A nanobody against a PqqD family chaperone

Our target is a PqqD family peptide modification chaperone from Bacteroidota.

Target sequence: MVGFFQRRRILKNTSALDLIPIRIHEHIIADNGNVTILVPKFKNERFSRFFIPANRSKFISIFLDEPGTAVWLAMDGTKSVGTICKELSESLGEKIYPAEERVVKFLSGLYHNKHITFRQIE

Starting nanobody: QWQLVESGGGLVQAGGSLRLSCTASGFDFSHDLAGWYRQTAGNEREWVAFINSDGNTKYADSVKGRFTISRDNAKNTVYLQMNSLKPEDTAVYYCATFEKGDFWVLMYWGQGTPVTVSS

The two are predicted to dock like this:
């Protein structure tokens, strides 16, 4: 809980642009080329094998649109948020404008809900 | 912790009725699109009915006129009233909600409630 307020504050400042986002979930690419993030319903896979039927119900799906897909796929473990914003502003233009505000908000939400981390915050 | 809990399924004779309920705990979905899907063995899930936050509804052709979706936002609950049930309506019924943000849509599923319609 304490880290929640500080980490949100960090992600709203210009210093958030220096952070390097890291994916922590698997994804699939749908037929339309957009990413779906697969979020496990249980923290421990051992328990998921015993308590969840063997079907797709063991995951929560986050469907990304075109800009969201581009951001997710740009996270190679080496690029900063600022670099991602610059590169995607050049490739997507108005589709992601204003990139810094929208990308920071998107990544902050993913971080808050434990779908990504940052190299510098661990 | 958040979850969706379906209830109201069971065994019913053809021509009968059932009322399914779906209640969210740990989060408020009164502003989200909500709905029902169903799945028979060996098939993909199919949508049944949707209701938006304003109360507007849509139905699959196969259930139109027989099923009614409604919501009670004070109880954080969505209902599916199923009338004139047919054996073809036999399926596991799943409640679903869709939370939308910039760049993303998050879909939540319930665990499902089985419905069996005997002839």
């Amino acid at each position: 809980m304490v880290g929640f307020f500080q980490r949100r504050r960090i992600l709203k400042n210009t210093s958030a642009l220096d952070l390097i986002p890291i994916r922590i979930h698997e994804h699939i690419i749908a037929d339309n080329g957009n990413v779906t993030i697969l979020v496990p319903k249980f923290k421990n896979e051992r328990f998921s094998r015993f308590f969840i039927p063997a079907n797709r119900s063991k995951f929560i799906s986050i469907f990304l649109d075109e800009p969201g897909t581009a951001v997710w796929l740009a996270m190679d473990g080496t690029k900063s948020v600022g670099t991602i914003c610059k590169e995607l502003s050049e490739s997507l233009g108005e589709k992601i404008y204003p990139a810094e505000e929208r990308v920071v908000k998107f990544l902050s939400g993913l971080y808050h809900n434990k779908h990504i981390t940052f190299r510098q915050i661990e | 912790q958040w979850q969706l809990v379906e209830s109201g399924g069971g065994l019913v004779q053809a021509g009968g009725s059932l009322r399914l309920s779906c209640t969210a705990s740990g989060f408020d979905f009164s502003h989200d699109l909500a709905g029902w899907y169903r799945q028979t063995a060996g098939n993909e899930r199919e949508w049944v009915a949707f209701i938006n936050s304003d109360g507007n509804t849509k139905y699959a052709d196969s259930v139109k006129g027989r099923f009614t979706i409604s919501r009670d936002n004070a109880k954080n609950t969505v209902y599916l009233q199923m009338n004139s049930l047919k054996p073809e309506d036999t399926a596991v019924y799943y409640c679903a909600t869709f939370e939308k943000g910039d760049f993303w849509v998050l879909m939540y599923w319930g665990q499902g409630t089985p419905v069996t319609v005997s002839s």

All structures and effects described here come from computation, and none from experiment.

We begin with three swaps in the binder's CDR3 loop, numbering each chain sequentially: Phe103→Leu, Val105→Leu and Leu106→Ile. The predicted effect is negative. In the starting design, Phe103 nestles among the target's Pro67, Gly68, Ile96, Arg102, Val103 and Phe106, while its backbone hydrogen-bonds to that of target Asp65. Val105 pairs its backbone with target Phe63, and Leu106 rests on target Ile62. The variant cannot be placed reliably on the target. Leucine may fill the ring's pocket poorly, but we cannot single out one swap. The starting design remains our template, the best design so far.

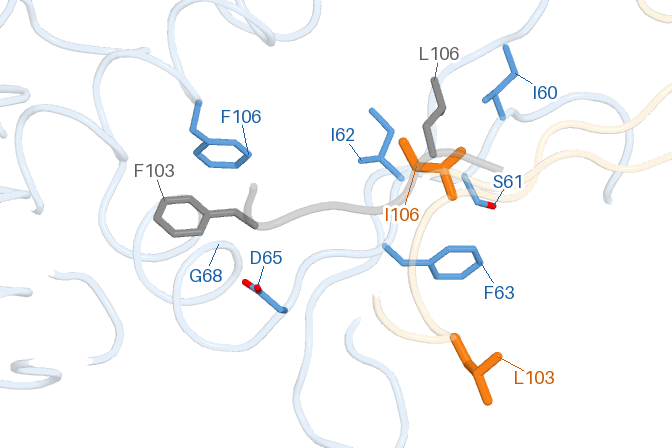
Phe103→Leu and Leu106→Ile are laid onto the starting pose near target Ile62, Phe63 and Phe106, with old side chains in gray, new ones in orange and target residues in blue. The close-ups each come from a single predicted structure, whose polar contacts are dashed; some don't hold up in repeat predictions, and the text doesn't count them.

Next comes Leu106→Asn alone, and the modelled interaction gets weaker. Leucine gives target Ile62 a hydrophobic partner, whereas the asparagine variant has no dependable bound structure. A polar amide probably makes a poor neighbour for that greasy side chain, so we keep leucine.

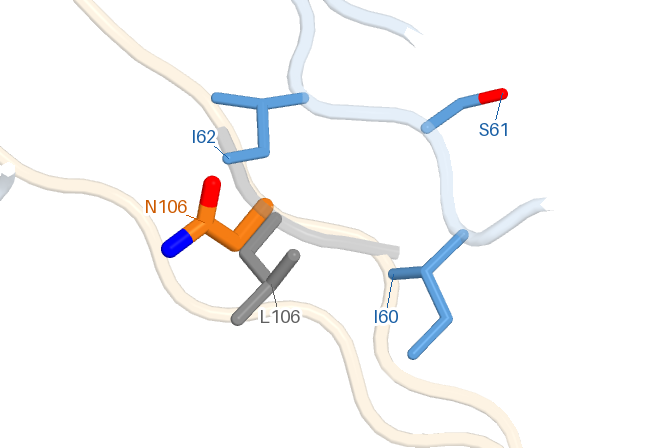
Leu106→Asn is shown beside target Ile60, Ser61 and Ile62.

Combining Asp102→Asn, Trp104→Tyr and Leu106→Asn gives a predicted loss. In the template, binder Asp102 forms a salt bridge with target Arg102, and Trp104 leans on target Phe106. The swaps remove the charge and shrink the ring, and the binding arrangement becomes uncertain. Since Leu106→Asn is unfavorable by itself, we cannot judge the other two, and the template stands.

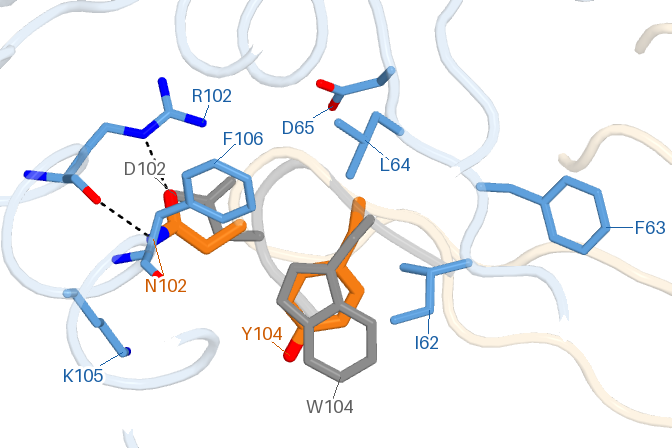
Trp104→Tyr and Asp102→Asn appear with target residues including Arg102, Lys105 and Phe106.

Val105→Thr is predicted to boost binding. Both residues make the same main-chain hydrogen bond to Phe63, in a strand of the target, so the contacts do not explain the gain. Threonine keeps valine's branched, strand-friendly shape while replacing a methyl group with a hydroxyl. This variant becomes the template.

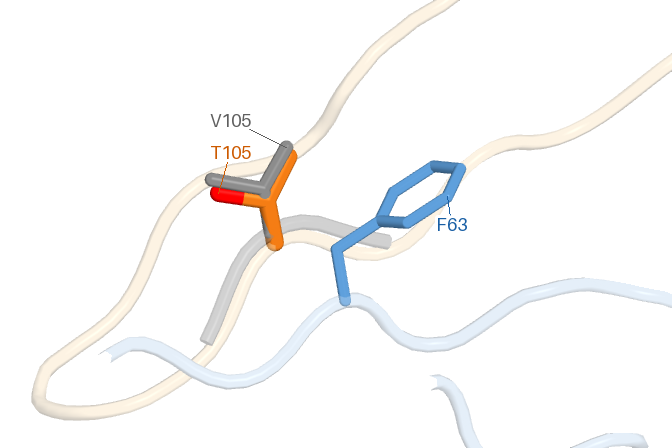
Val105→Thr is shown next to target Phe63.

Further along CDR3, Met107→Arg brings a large predicted loss. Methionine pairs its backbone with target Ser61 and lays its side chain against target Phe63. With arginine, no trustworthy complex emerges. Perhaps the loop in this template cannot accommodate a longer, charged side chain there. Methionine stays.

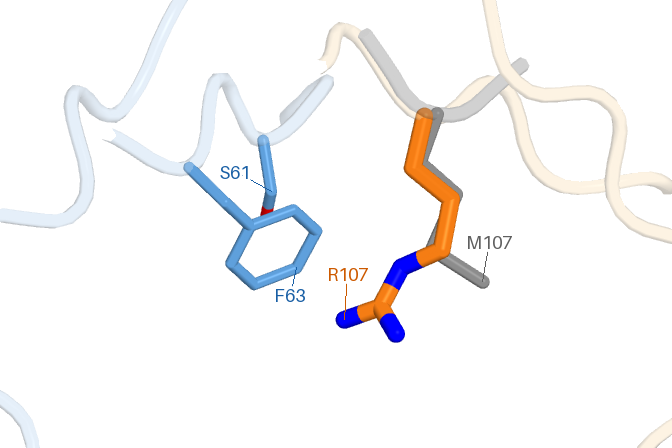
Met107→Arg is shown with target Ser61 and Phe63.

With Trp104→Leu, predicted binding is essentially unchanged. Leucine keeps tryptophan's contact with target Phe106 and adds one with target Ile62, while binder Leu106 loses a contact it makes with target Ile60 in the current template. The large ring seems dispensable, but without a gain the swap is left behind.

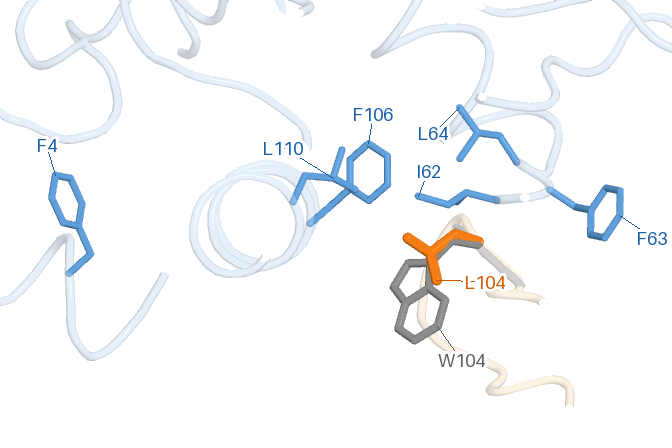
Trp104→Leu is shown among target residues including Ile62, Leu64 and Phe106.

Now take Asp102→Glu, Trp104→Ala and Leu106→Val together: the modelled interaction gets stronger. Where aspartate bridges only to target Arg102, glutamate forms salt bridges with both Arg102 and Lys105, and lies against those residues and target Phe106. Ala104 merely grazes the surface where tryptophan sat, and Val106 holds on to target Ile62 but gives up Ile60. Elsewhere, binder Trp2 gains contact with target Lys41, and binder Phe103 settles against target Asp65.

Glutamate's extra methylene plausibly supplies the reach, and the small alanine may make room for it. No variant separates these swaps, so they share the credit, and all three enter the template.

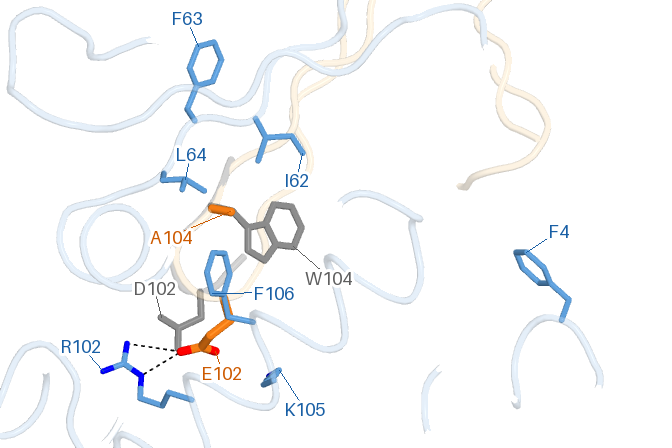
Asp102→Glu and Trp104→Ala appear with target residues including Ile62, Arg102, Lys105 and Phe106.

At the end of CDR3, Tyr108→Arg yields a predicted gain. Tyrosine sits against target Ile60, while arginine only brushes Phe59 and Ile60, and the binder's framework Trp109 loses a backbone hydrogen bond to target Lys41. These thinner contacts do not account for the improvement. We carry Arg108 forward.

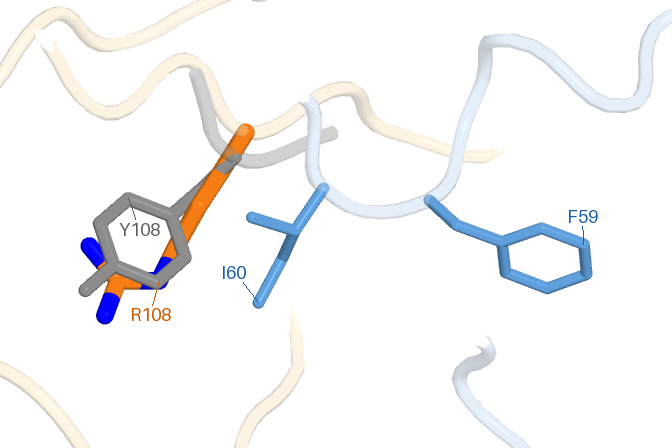
Tyr108→Arg is shown beside target Phe59 and Ile60.

Thr105→Phe is predicted to diminish binding. The backbone bond to target Phe63 survives, and binder Trp109 even picks up a contact with target Arg56, but the new ring finds no packing partner on the target. One possible reason for the loss is that this position prefers a compact side chain branched at its beta carbon. Threonine remains.

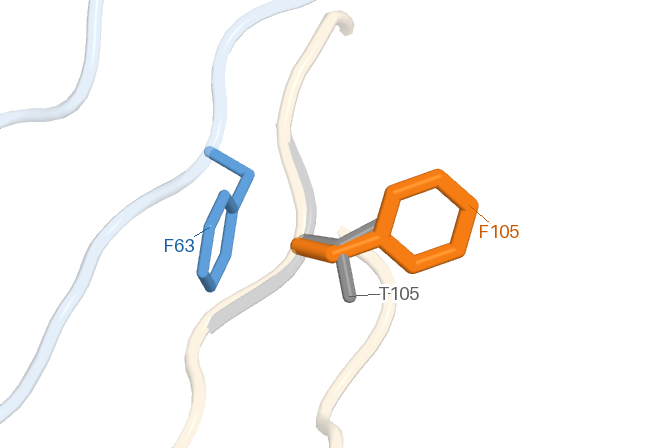
Thr105→Phe is shown with target Phe63.

At the same position, the predicted effect of Thr105→Asn is negative. Again the backbone bond to target Phe63 persists, so the contacts offer no explanation. Asparagine is small and polar, but like phenylalanine it lacks the beta branch, which fits the idea that holding an extended backbone matters here. The template is unchanged.

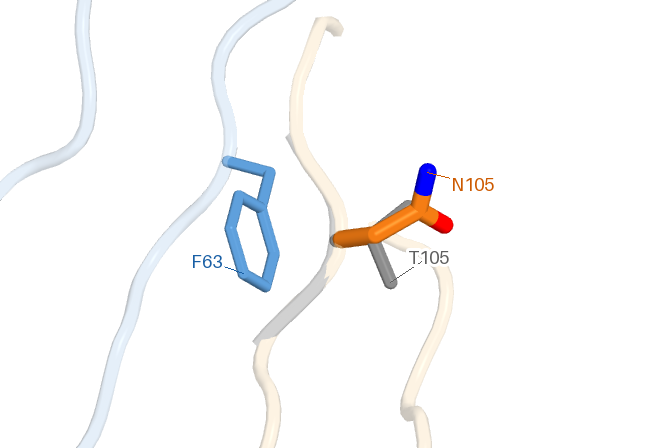
Thr105→Asn is drawn alongside target Phe63.

Phe103→Trp leaves the modelled interaction about as strong as before. Tryptophan touches the same pocket residues and keeps the backbone bond to target Asp65. Next door, however, binder Glu102 loses its salt bridge to target Lys105 and its packing against target Arg102 and Lys105. The pocket appears to accept a bigger ring at some cost to the neighbour, and we keep phenylalanine.

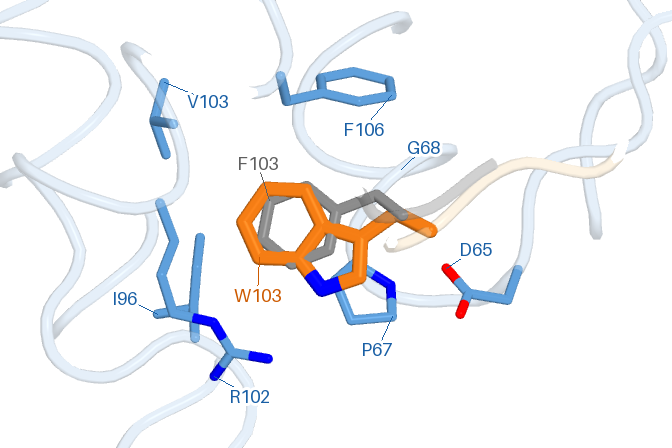
Phe103→Trp is shown among target Asp65, Pro67, Gly68, Ile96, Arg102, Val103 and Phe106.

We return to Met107→Arg on the current template, and it gives a predicted gain. Arginine preserves methionine's backbone bond to target Ser61 and its contact with Phe63, and adds a further hydrogen bond to Ser61. Its long hydrocarbon stem can stand in for methionine, while its tip offers hydrogen-bond donors.

Recall that this very swap brings a large predicted loss on the earlier template. The two templates differ at binder positions 102, 104, 106 and 108, so the effect evidently depends on the surrounding loop, though we cannot say on which residue. Arg107 joins the template.

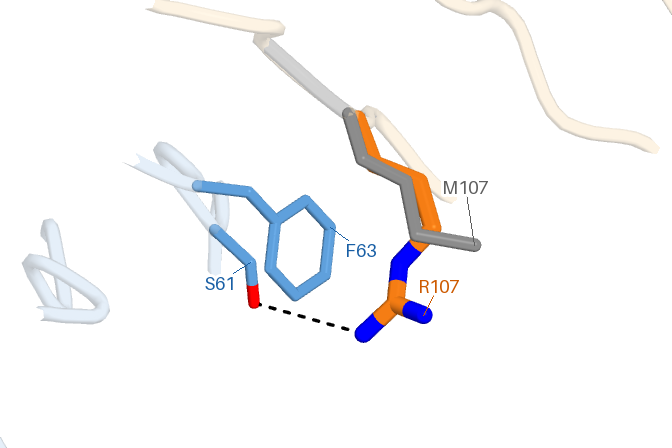
Met107→Arg is drawn beside target Ser61 and Phe63.

Over in CDR1, Asp28→Thr is predicted to be neutral. Neither residue makes lasting contact with the target, which probably explains why removing the charge matters so little. Aspartate stays.

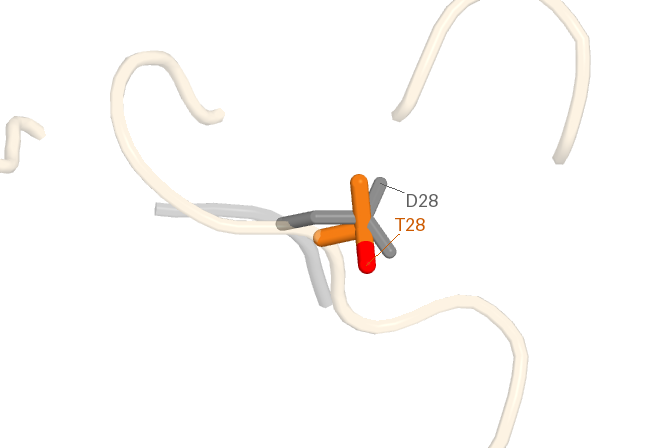
Asp28→Thr is shown with no target residue near enough to draw.

The reversal Thr105→Val makes no appreciable difference to predicted binding. The backbone bond to target Phe63 holds, although the binder's framework Arg45 loses a hydrogen bond to target Ser57. Threonine's earlier advantage therefore seems to depend on context, and in this loop either beta-branched residue serves. The template keeps threonine.

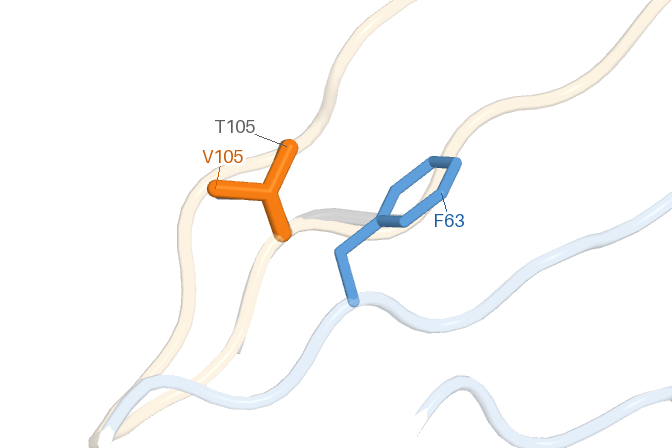
Thr105→Val is shown next to target Phe63.

With Arg107→His, the modelled interaction gets much weaker. Histidine retains the backbone bond to target Ser61 and the contact with Phe63, but the additional hydrogen bond to Ser61 disappears, as does the one between binder Arg45 and target Ser57. The shorter, mostly uncharged ring probably cannot match arginine's reach. Methionine also lacks the additional bond, however, so that bond may be only part of the story. We keep arginine.

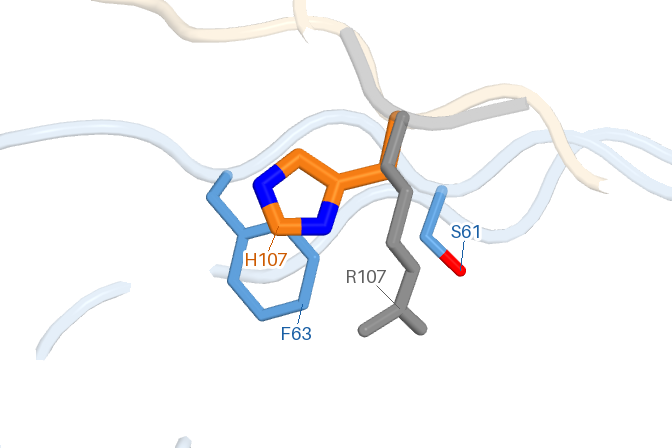
Arg107→His is shown with target Ser61 and Phe63.

The best design overall thus carries Asp102→Glu, Trp104→Ala, Val105→Thr, Leu106→Val, Met107→Arg and Tyr108→Arg, all in CDR3. It shows a large predicted gain over the starting nanobody, and its interface is modelled with confidence.

Final sequence: QWQLVESGGGLVQAGGSLRLSCTASGFDFSHDLAGWYRQTAGNEREWVAFINSDGNTKYADSVKGRFTISRDNAKNTVYLQMNSLKPEDTAVYYCATFEKGEFATVRRWGQGTPVTVSS

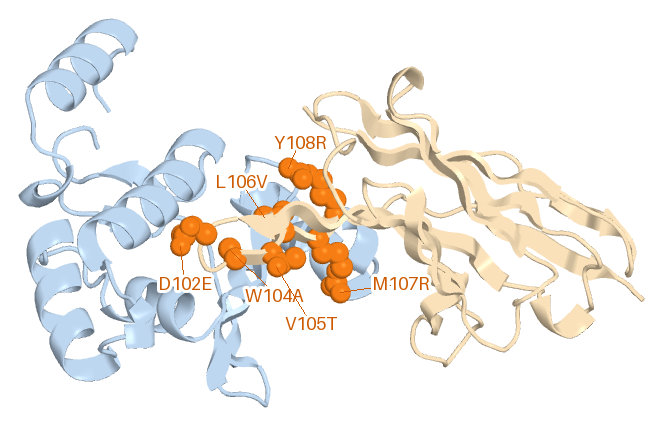
The whole final complex is shown with the target in pale blue, the binder in pale orange and the side chains that differ from the start as orange spheres.

So what does this target want from a binder? The predictions favor an extended CDR3 running along the target's strand, with the backbones of binder residues 103, 105 and 107 bonded to target Asp65, Phe63 and Ser61. They favor an aromatic ring at 103 for the pocket among the helices, where phenylalanine suffices, and threonine or valine at 105. Glutamate at 102, reaching target Arg102 and Lys105, does well in combination with a small alanine at 104 and a hydrophobic valine at 106 against target Ile62. In that setting, arginine is preferred both at 107, beside target Ser61, and at 108, which rests on target Ile60 in the final model. The binder's framework Trp2, Arg45 and Trp109 add supporting contacts.

The predictions argue against asparagine at 106, phenylalanine or asparagine at 105, and especially histidine at 107. They also caution against moving Arg107 into another design without its neighbours, because its predicted benefit appears only once the loop around it has changed.